# Nanobody against a bacterial nucleotide modification associated protein: mutations at the binding loops

## The target and the starting design

Our target was a bacterial nucleotide modification associated domain-containing protein, in a stretch that may be just one of its domains. The binder was a nanobody, a single antibody domain that usually grips with three loops, CDR1, CDR2 and CDR3. Every structure and every outcome in this talk was computed, and no experiment has tested any of them.

Target sequence: MTFEMVLKQMQAVHEAKNADYGNSFELAADLLGRPVVEVLLSRMIDKVSRAANLVRSGQAAVADESLADTLLDLANYSVLAMLALRDRGAVEYSR

Starting nanobody: QVQLVETGGGLVQPGGSLKLSCAASGSSVSTYVMGWYRQAPGKQRELVATMYPKGSTYSEDSVKGRFTISRDNAKNTVYLQMNSLKPEDTAVYYCNALSTSGDFEEYWGQGTQVTVSS

In silico complex, binder last:
């Protein structure tokens, strides 16, 4: 297993979720009146909490969302947050 | 589990074309990150092209414009169309299937030889 392989897995997960949910982060940020980075951080906190619970309970491999799956989501949210910080115009909402 | 079998390799002159096939059994190719890799003698295996489950594709700069990855879900097969072949494309070509979950499952075919020589 290599770093590059994990990046490919991250890309595949990103594409699947983007096709299904599109600009849901931007919509949520608009509805709440909050920056998109804050919405992403909230979802990252949920993923960290789940990861901690899986480790503490000893169920890291057998849950319906495994620890590894949770960490892939967390990694992708970090990338999205960086993109939102650098490309503020790319996250505009329609009103 | 998925088993991968590559076919379509052979000897071809510079400027020629080949189409490689990667037939899969056991699971659908549409659920994996599918890739073509190549390894020339004495070199490390290198990525050539990638197809993601939703159909997006990526090709390395050295083959961009010349090689095209494609997929036929009904035949459960991934292809590599290789055009304008050069001697430096000579290698064993491998098909790869990478799981989209964090379980790190990866499967390789046995490879097919491509030789570009006059």
């Amino acid at each position: 297993m290599t770093f590059e392989m994990v990046l490919k897995q991250m890309q595949a997960v990103h594409e699947a979720k983007n096709a299904d949910y599109g600009n849901s982060f931007e919509l949520a940020a608009d509805l709440l009146g909050r920056p998109v980075v804050e919405v992403l951080l909230s979802r990252m906190i949920d993923k960290v909490s789940r990861a901690a619970n899986l480790v503490r309970s000893g169920q890291a491999a057998v849950a319906d969302e495994s620890l590894a799956d949770t960490l892939l989501d967390l990694a992708n949210y970090s990338v999205l947050a960086m993109l939102a910080l650098r490309d503020r115009g790319a996250v505009e909402y329609s009103r | 589990q998925v088993q991968l079998v590559e076919t379509g390799g052979g000897l071809v002159q510079p400027g020629g074309s080949l189409k490689l096939s990667c037939a899969a059994s056991g699971s659908s190719v549409s659920t994996y990150v599918m890739g073509w890799y190549r390894q020339a003698p004495g070199k490390q295996r290198e990525l050539v092209a990638t197809m993601y489950p939703k159909g997006s594709t990526y090709s390395e700069d050295s083959v961009k414009g010349r090689f095209t990855i494609s997929r036929d879900n009904a035949k459960n097969t991934v292809y590599l169309q290789m055009n304008s072949l050069k001697p430096e494309d000579t290698a064993v070509y491998y098909c790869n299937a990478l799981s989209t979950s964090g379980d790190f499952e990866e499967y390789w075919g046995q490879g097919t030889q491509v030789t570009v020589s006059s």

Residues are numbered straight along each chain, not by an antibody scheme. The starting design had no dependable seat: the model could not place it on the target with confidence, so we could not say which residues touched what. It was our first incumbent, the design each new variant had to beat.

## Round 1: tyrosine 52 to phenylalanine, glutamate 106 to asparagine

We checked tyrosine 52 to phenylalanine in CDR2, together with glutamate 106 to asparagine in CDR3, in silico; the pair looked like a binder downgrade. The starting design stayed the incumbent. The first mutation removes a hydroxyl but keeps the aromatic ring; the second removes a negative charge. Neither the old nor the new residues had a confidently placed contact, so the structures don't explain the result, and the two effects can't be separated.

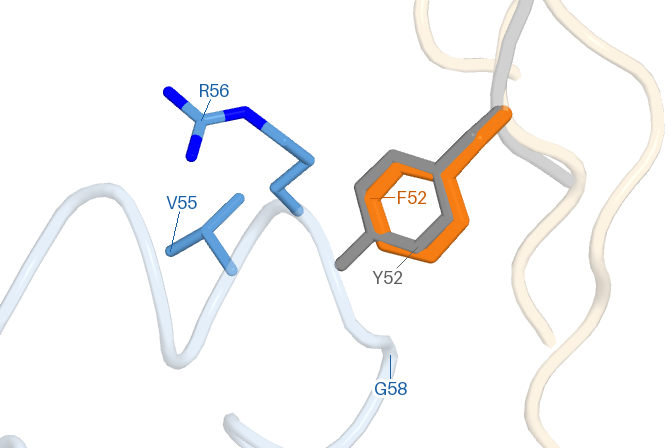
Tyrosine 52 to phenylalanine, with target residues Val55, Arg56 and Gly58 in blue, the new side chain in orange and the old one in gray, the old binder laid onto the new pose. Throughout, dashed lines are the polar contacts of just the one model drawn; the discussion ignores those that don't recur across predictions.

## Round 2: serine 99 to threonine, threonine 100 to proline

The variant with serine 99 to threonine and threonine 100 to proline, neighbors in CDR3, should bind the target more tightly than the incumbent, by a plain margin. It became the new incumbent. Before, neither position had a trustworthy contact. After, the backbone of the binder's Thr99 hydrogen-bonded to the target's Gln9, while Pro100 only grazed Gln9, Ala12 and Val13. Proline is rigid, so it may have helped hold the loop in shape, but the mutations came together and neither earns the credit alone.

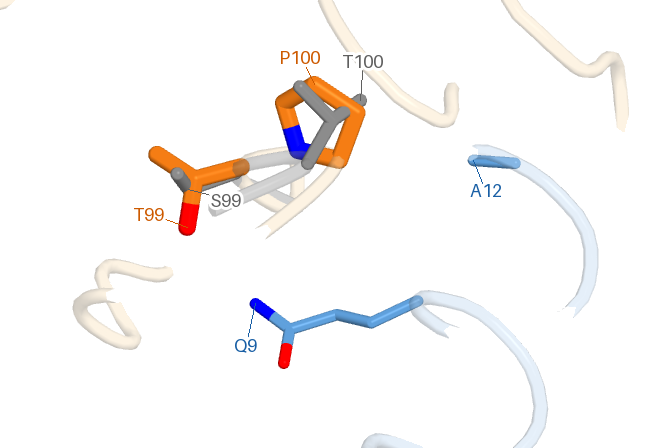
Serine 99 to threonine and threonine 100 to proline, with target residues Gln9 and Ala12.

## Round 3: tyrosine 52 to histidine, proline 100 to threonine

What tyrosine 52 to histidine plus proline 100 to threonine did to predicted binding, relative to the incumbent, was reduce it, and by a lot. The incumbent stayed. In it, the binder's Tyr52 lay against the target's Lys8, Gln11, Ala12 and Glu15, a broad contact, while Pro100 made only a light one. The variant had no confident placement. Histidine is smaller and more polar than tyrosine, so it probably covers that patch less well, though the change at 100 may have contributed.

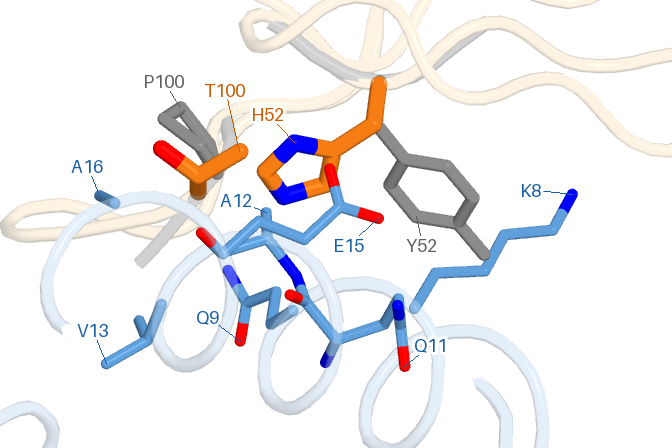
Tyrosine 52 to histidine and proline 100 to threonine, the variant laid onto the earlier design's pose, with target residues Lys8, Gln9, Gln11, Ala12, Val13, Glu15 and Ala16.

## Round 4: phenylalanine 104 to alanine

Against the incumbent, phenylalanine 104 to alanine was predicted to leave the binder a better one, by a large margin. It was carried forward. The binder's Phe104, in CDR3, had rested on the target's Met5; Ala104 touched Met1 instead. This was a single mutation, so the predicted gain belongs to it. Trading a bulky ring for a methyl group may have let the loop settle more comfortably, an inference the contacts themselves don't prove.

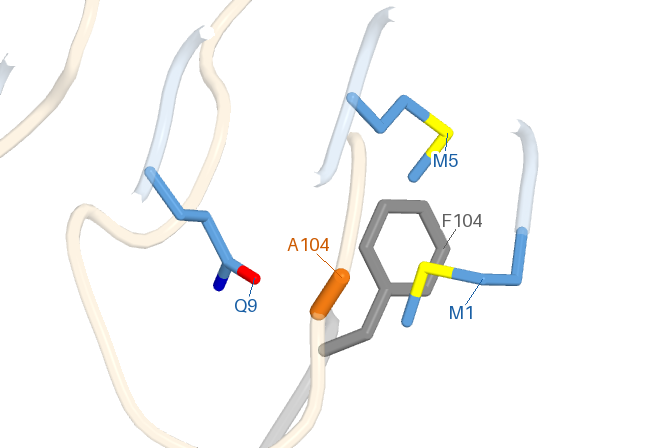
Phenylalanine 104 to alanine, with target residues Met1, Met5 and Gln9.

## Round 5: tyrosine 52 to serine, glycine 102 to isoleucine

We checked tyrosine 52 to serine with glycine 102 to isoleucine in silico; it looked like a severe binder downgrade, and the incumbent stayed. Tyr52 still covered the target's Lys8, Gln11, Ala12 and Glu15, and the backbone of the binder's Gly102, in CDR3, hydrogen-bonded to Gln9 and Asp69. The variant kept no confident contact at either position. Serine is too small to replace tyrosine's surface, and isoleucine adds bulk where glycine had none. Either could be to blame.

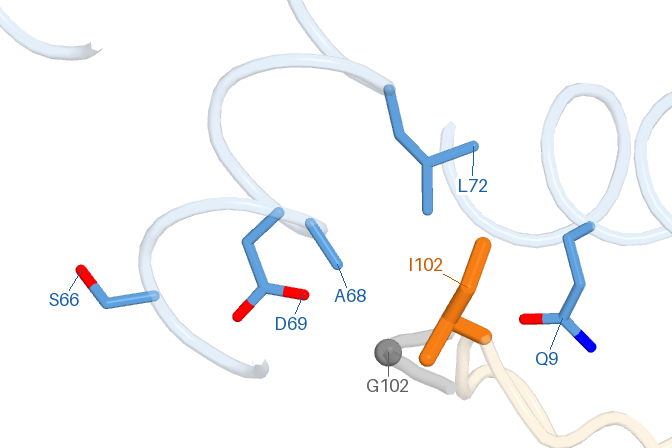
Glycine 102 to isoleucine, with target residues Gln9, Ser66, Ala68, Asp69 and Leu72.

## Round 6: leucine 98 to methionine, threonine 99 to serine

The variant with leucine 98 to methionine and threonine 99 to serine, both in CDR3, should bind the target far less tightly than the incumbent, which therefore stayed. Yet the contacts hardly moved. Residue 98 lay against the target's Met5 and Lys8 before and after, and the backbone at 99 kept its hydrogen bond to Gln9. Nearby, Gly102 lost its backbone bond to Gln9 while Asp103 gained one. That small shift doesn't account for so large a predicted drop.

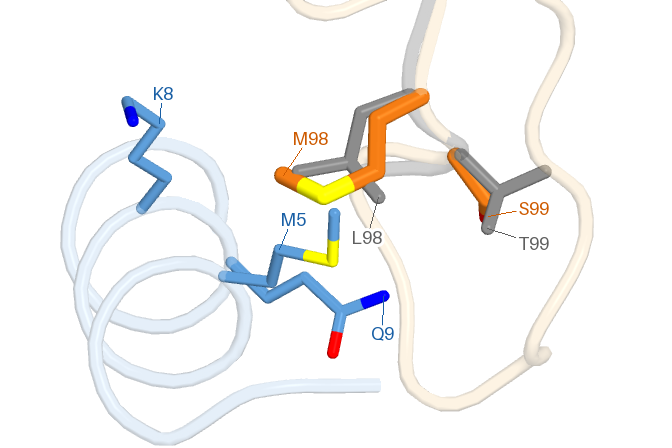
Leucine 98 to methionine and threonine 99 to serine, with target residues Met5, Lys8 and Gln9.

## Round 7: serine 101 to asparagine, glycine 102 to leucine

What serine 101 to asparagine plus glycine 102 to leucine did to predicted binding, relative to the incumbent, was reduce it sharply. The incumbent stayed. Both CDR3 residues had worked through their backbones: Ser101 bonded to the target's Gln9, Gly102 to Gln9 and Asp69. Neither contact could be placed in the variant. Both replacements are larger, and the added bulk may have kept the backbone from coming close, though we can't say which mutation mattered more.

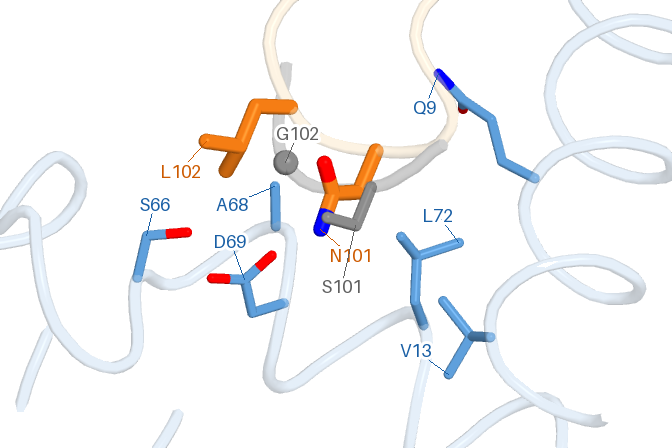
Serine 101 to asparagine and glycine 102 to leucine, with target residues Gln9, Val13, Ser66, Ala68, Asp69 and Leu72.

## Round 8: threonine 50 to serine, glycine 102 to threonine

Against the incumbent, threonine 50 to serine with glycine 102 to threonine was predicted to leave a much poorer binder. The incumbent stayed. Thr50, in CDR2, had only brushed the target's Lys8, whereas Gly102 held its backbone bonds to Gln9 and Asp69. Neither was confidently placed afterwards. The slighter contact at 50 makes the side chain added at 102 the likelier culprit, but that is an inference from a paired change.

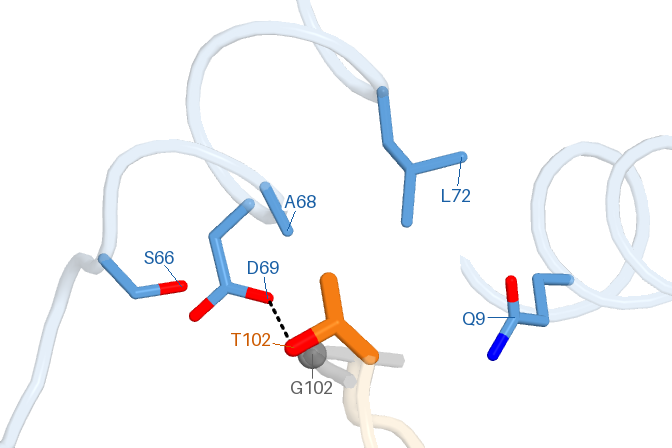
Glycine 102 to threonine, with target residues Gln9, Ser66, Ala68, Asp69 and Leu72.

## Round 9: serine 56 to aspartate, leucine 98 to valine

We checked serine 56 to aspartate, in CDR2, with leucine 98 to valine in silico; it looked like a large binder downgrade, and the incumbent stayed. Ser56 had hydrogen-bonded to the target's Glu15, and Leu98 had covered Met5 and Lys8. Both contacts lost their confident placement. Aspartate would set a negative charge beside the negative Glu15, a plausible source of repulsion, but the shorter valine changed at the same time.

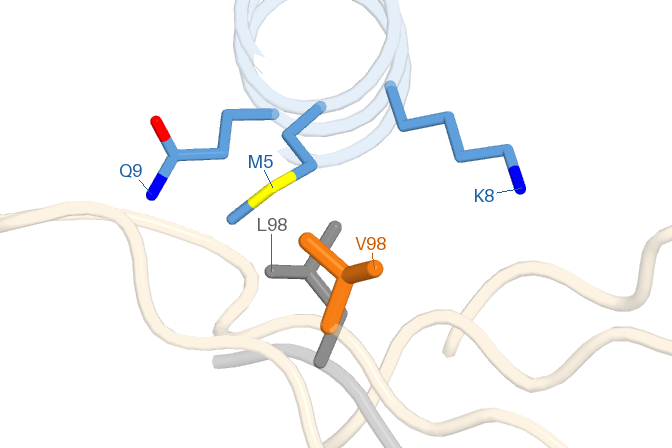
Leucine 98 to valine, with target residues Met5, Lys8 and Gln9.

## Round 10: leucine 98 to valine, alanine 104 to phenylalanine

The variant with leucine 98 to valine and alanine 104 to phenylalanine should bind the target far less tightly than the incumbent, which stayed. Val98 kept Met5 but lost the target's Lys8. Phe104 reached Met1, Met5 and Gln9, where Ala104 had touched only Met1. The binder's Tyr37, Leu47 and Thr50 also gained contacts, while Ser101 lost its backbone bond to Gln9. More contact did not mean a better prediction here, and the contact list alone doesn't say why.

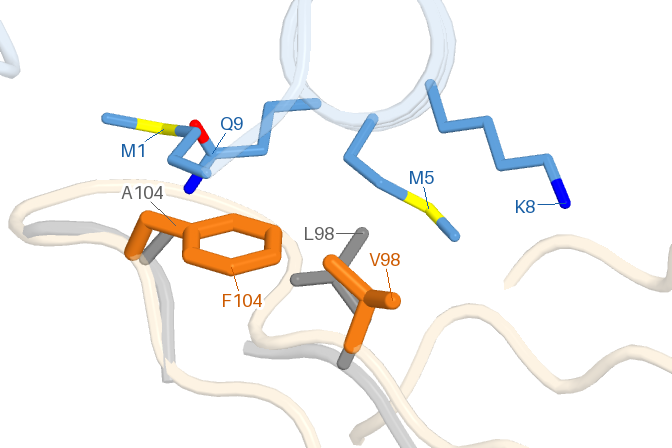
Leucine 98 to valine and alanine 104 to phenylalanine, with target residues Met1, Met5, Lys8 and Gln9.

## Round 11: threonine 99 to isoleucine, alanine 104 to valine

What threonine 99 to isoleucine plus alanine 104 to valine did to predicted binding, relative to the incumbent, was reduce it greatly. The incumbent stayed. The backbone at 99 still bonded to the target's Gln9, and Val104 added Met5 to Ala104's contact with Met1. The binder's Leu47 also gained Lys8, but Ser101 again lost its backbone bond to Gln9. Extra bulk in the loop may have disturbed that bond; which mutation did so is unresolved.

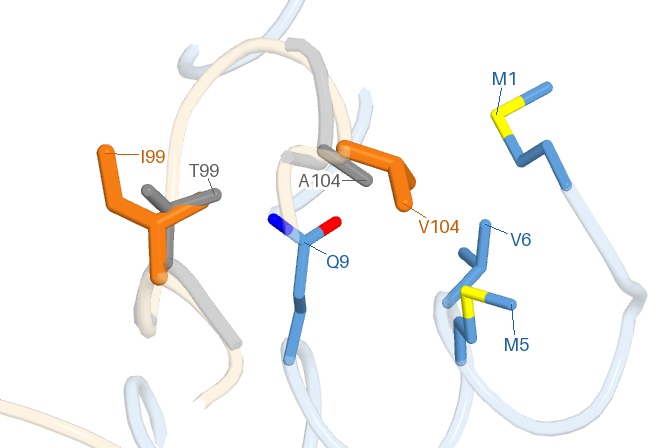
Threonine 99 to isoleucine and alanine 104 to valine, with target residues Met1, Met5, Val6 and Gln9.

## Round 12: tyrosine 52 to threonine

Against the incumbent, tyrosine 52 to threonine was predicted to leave a far poorer binder, so the incumbent stayed. With nothing else changed, the predicted loss belongs to this position. Tyr52 had spread over the target's Lys8, Gln11, Ala12 and Glu15; Thr52 had no confident contact. Threonine lacks the ring and much of the size, which probably leaves that patch uncovered.

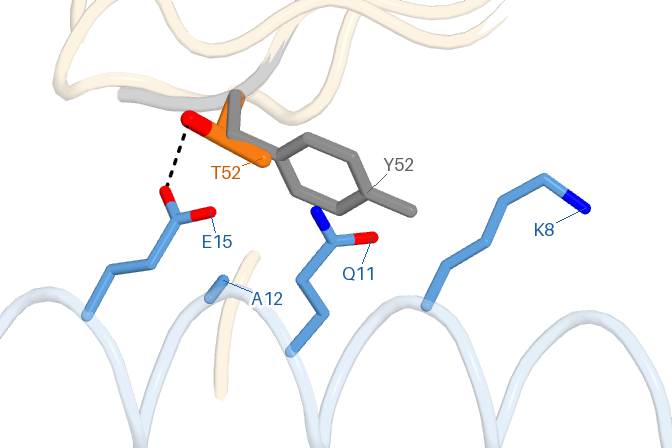
Tyrosine 52 to threonine, with target residues Lys8, Gln11, Ala12 and Glu15.

## Round 13: glutamate 106 to arginine

We checked glutamate 106 to arginine, in CDR3, in silico; it looked like a severe binder downgrade, and the incumbent stayed. The binder's Glu106 had lain against the target's Met5, and Arg106 had no confident contact. This too was a single mutation. It swaps a negative charge for a positive one, which may sit poorly on a surface that also carries the positive Lys8.

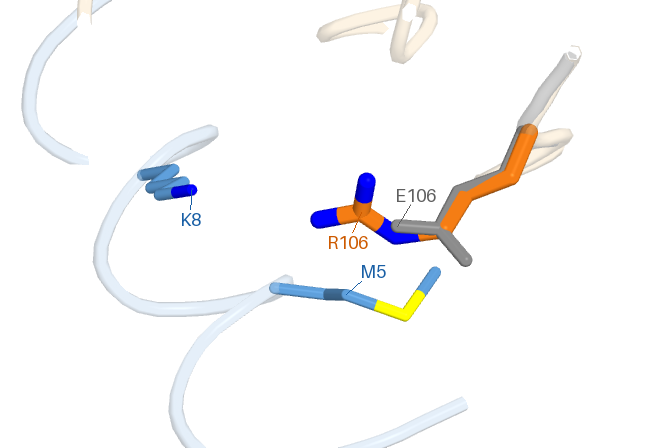
Glutamate 106 to arginine, the variant laid onto the earlier design's pose, with target residues Met5 and Lys8.

## Round 14: tyrosine 52 to glutamine

The variant with tyrosine 52 to glutamine should bind the target far less tightly than the incumbent, which stayed. Again the change stood alone, and again the contact with the target's Lys8, Gln11, Ala12 and Glu15 was no longer confidently placed. Glutamine has some length and can hydrogen-bond, but it has no aromatic ring, and that broad flat surface is probably what was missed.

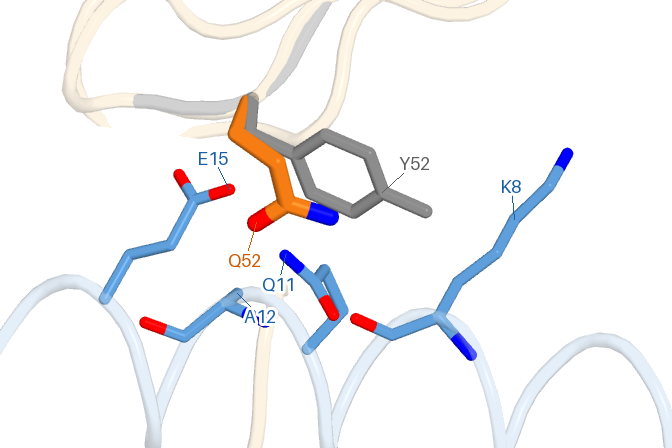
Tyrosine 52 to glutamine, the variant laid onto the earlier design's pose, with target residues Lys8, Gln11, Ala12 and Glu15.

## Round 15: valine 33 to isoleucine, aspartate 103 to leucine

What valine 33 to isoleucine, in CDR1, plus aspartate 103 to leucine, in CDR3, did to predicted binding, relative to the incumbent, was improve it plainly. The pair became the new incumbent. Ile33 kept the target's Lys8 and added Ala12. Asp103 had only skimmed Gln9 and Ala68; Leu103 lay against Asp64, Glu65 and Ala68, with a backbone hydrogen bond to Glu65. Removing a negative charge near two acidic residues probably helped, though the mutations weren't tested apart.

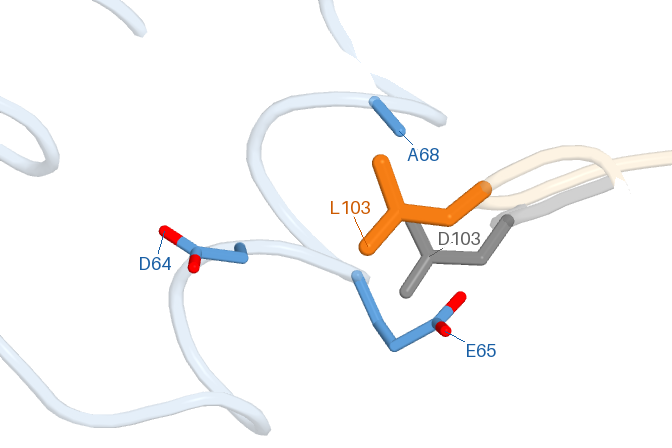
Aspartate 103 to leucine, with target residues Asp64, Glu65 and Ala68.

## Round 16: glycine 102 to glutamate, glutamate 106 to methionine

Against the incumbent, glycine 102 to glutamate with glutamate 106 to methionine was predicted to leave a far poorer binder. The incumbent stayed. Gly102 had held the target's Gln9 and Asp69 through its backbone, and Glu106 had rested on Met5; neither contact was confidently placed afterwards. A new negative charge near Asp69 is a likely problem, but the loss of Glu106 may have added to it.

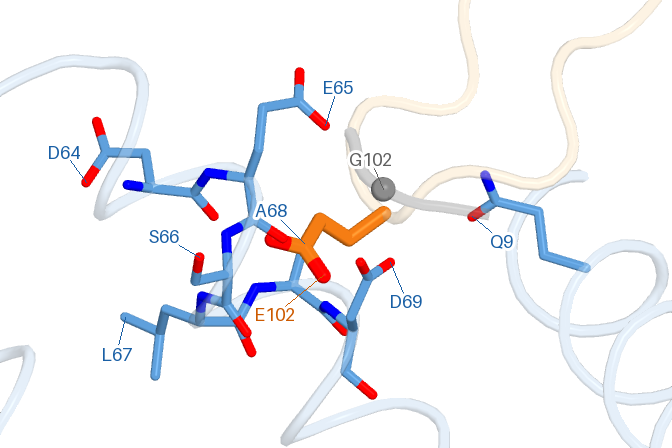
Glycine 102 to glutamate, the variant laid onto the earlier design's pose, with target residues Gln9, Asp64, Glu65, Ser66, Leu67, Ala68 and Asp69.

## The design left standing

The overall best was the round 15 design, carrying isoleucine 33, threonine 99, proline 100, leucine 103 and alanine 104. It was predicted to be far better than the start, with a moderately confident interface.

Final nanobody: QVQLVETGGGLVQPGGSLKLSCAASGSSVSTYIMGWYRQAPGKQRELVATMYPKGSTYSEDSVKGRFTISRDNAKNTVYLQMNSLKPEDTAVYYCNALTPSGLAEEYWGQGTQVTVSS

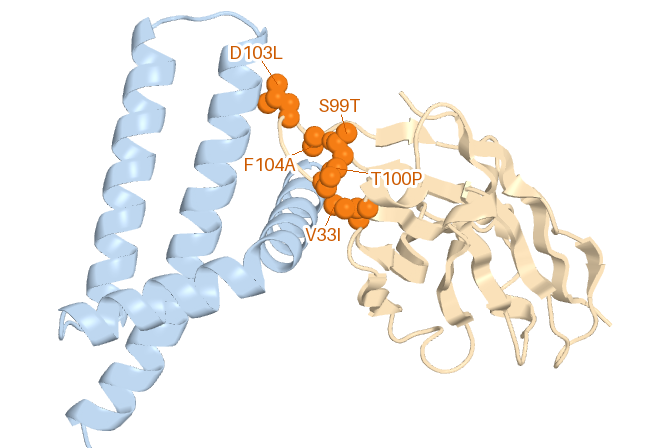
The whole final complex, target in pale blue and binder in pale orange, with the side chains that differ from the start as orange spheres.

## What this target wants from a binder

The predictions favor a nanobody that sits on the target's helices, with CDR2 near Lys8 to Ala16 and CDR3 reaching from Met5 to Asp69.

Position 52 wants a large aromatic, and tyrosine is the best tried. Threonine and glutamine each failed alone in the predictions; phenylalanine, histidine and serine also fell short, but in pairs. Around it, Ser56 bonds to Glu15 and Lys54 lies along Glu15 and Ala16, so avoid adding negative charge there, a caution resting on one paired test.

In CDR3, keep glycine at 102. Isoleucine, leucine, threonine and glutamate all came out far worse, always with a partner mutation, so the case is consistent but not isolated. The backbones of 99, 101 and 102 hold Gln9, and bulk nearby seems risky. Position 104 favors small alanine over phenylalanine, shown cleanly once. Leucine suits 98, although its replacements were never tested alone.

Position 103 appears to prefer a greasy side chain to an acid beside Asp64 and Glu65, and isoleucine serves at 33, but those two arrived together. Keep glutamate at 106, and above all avoid arginine there. Finally, don't judge by contact alone: several variants kept or gained contacts and were still predicted to bind far less well.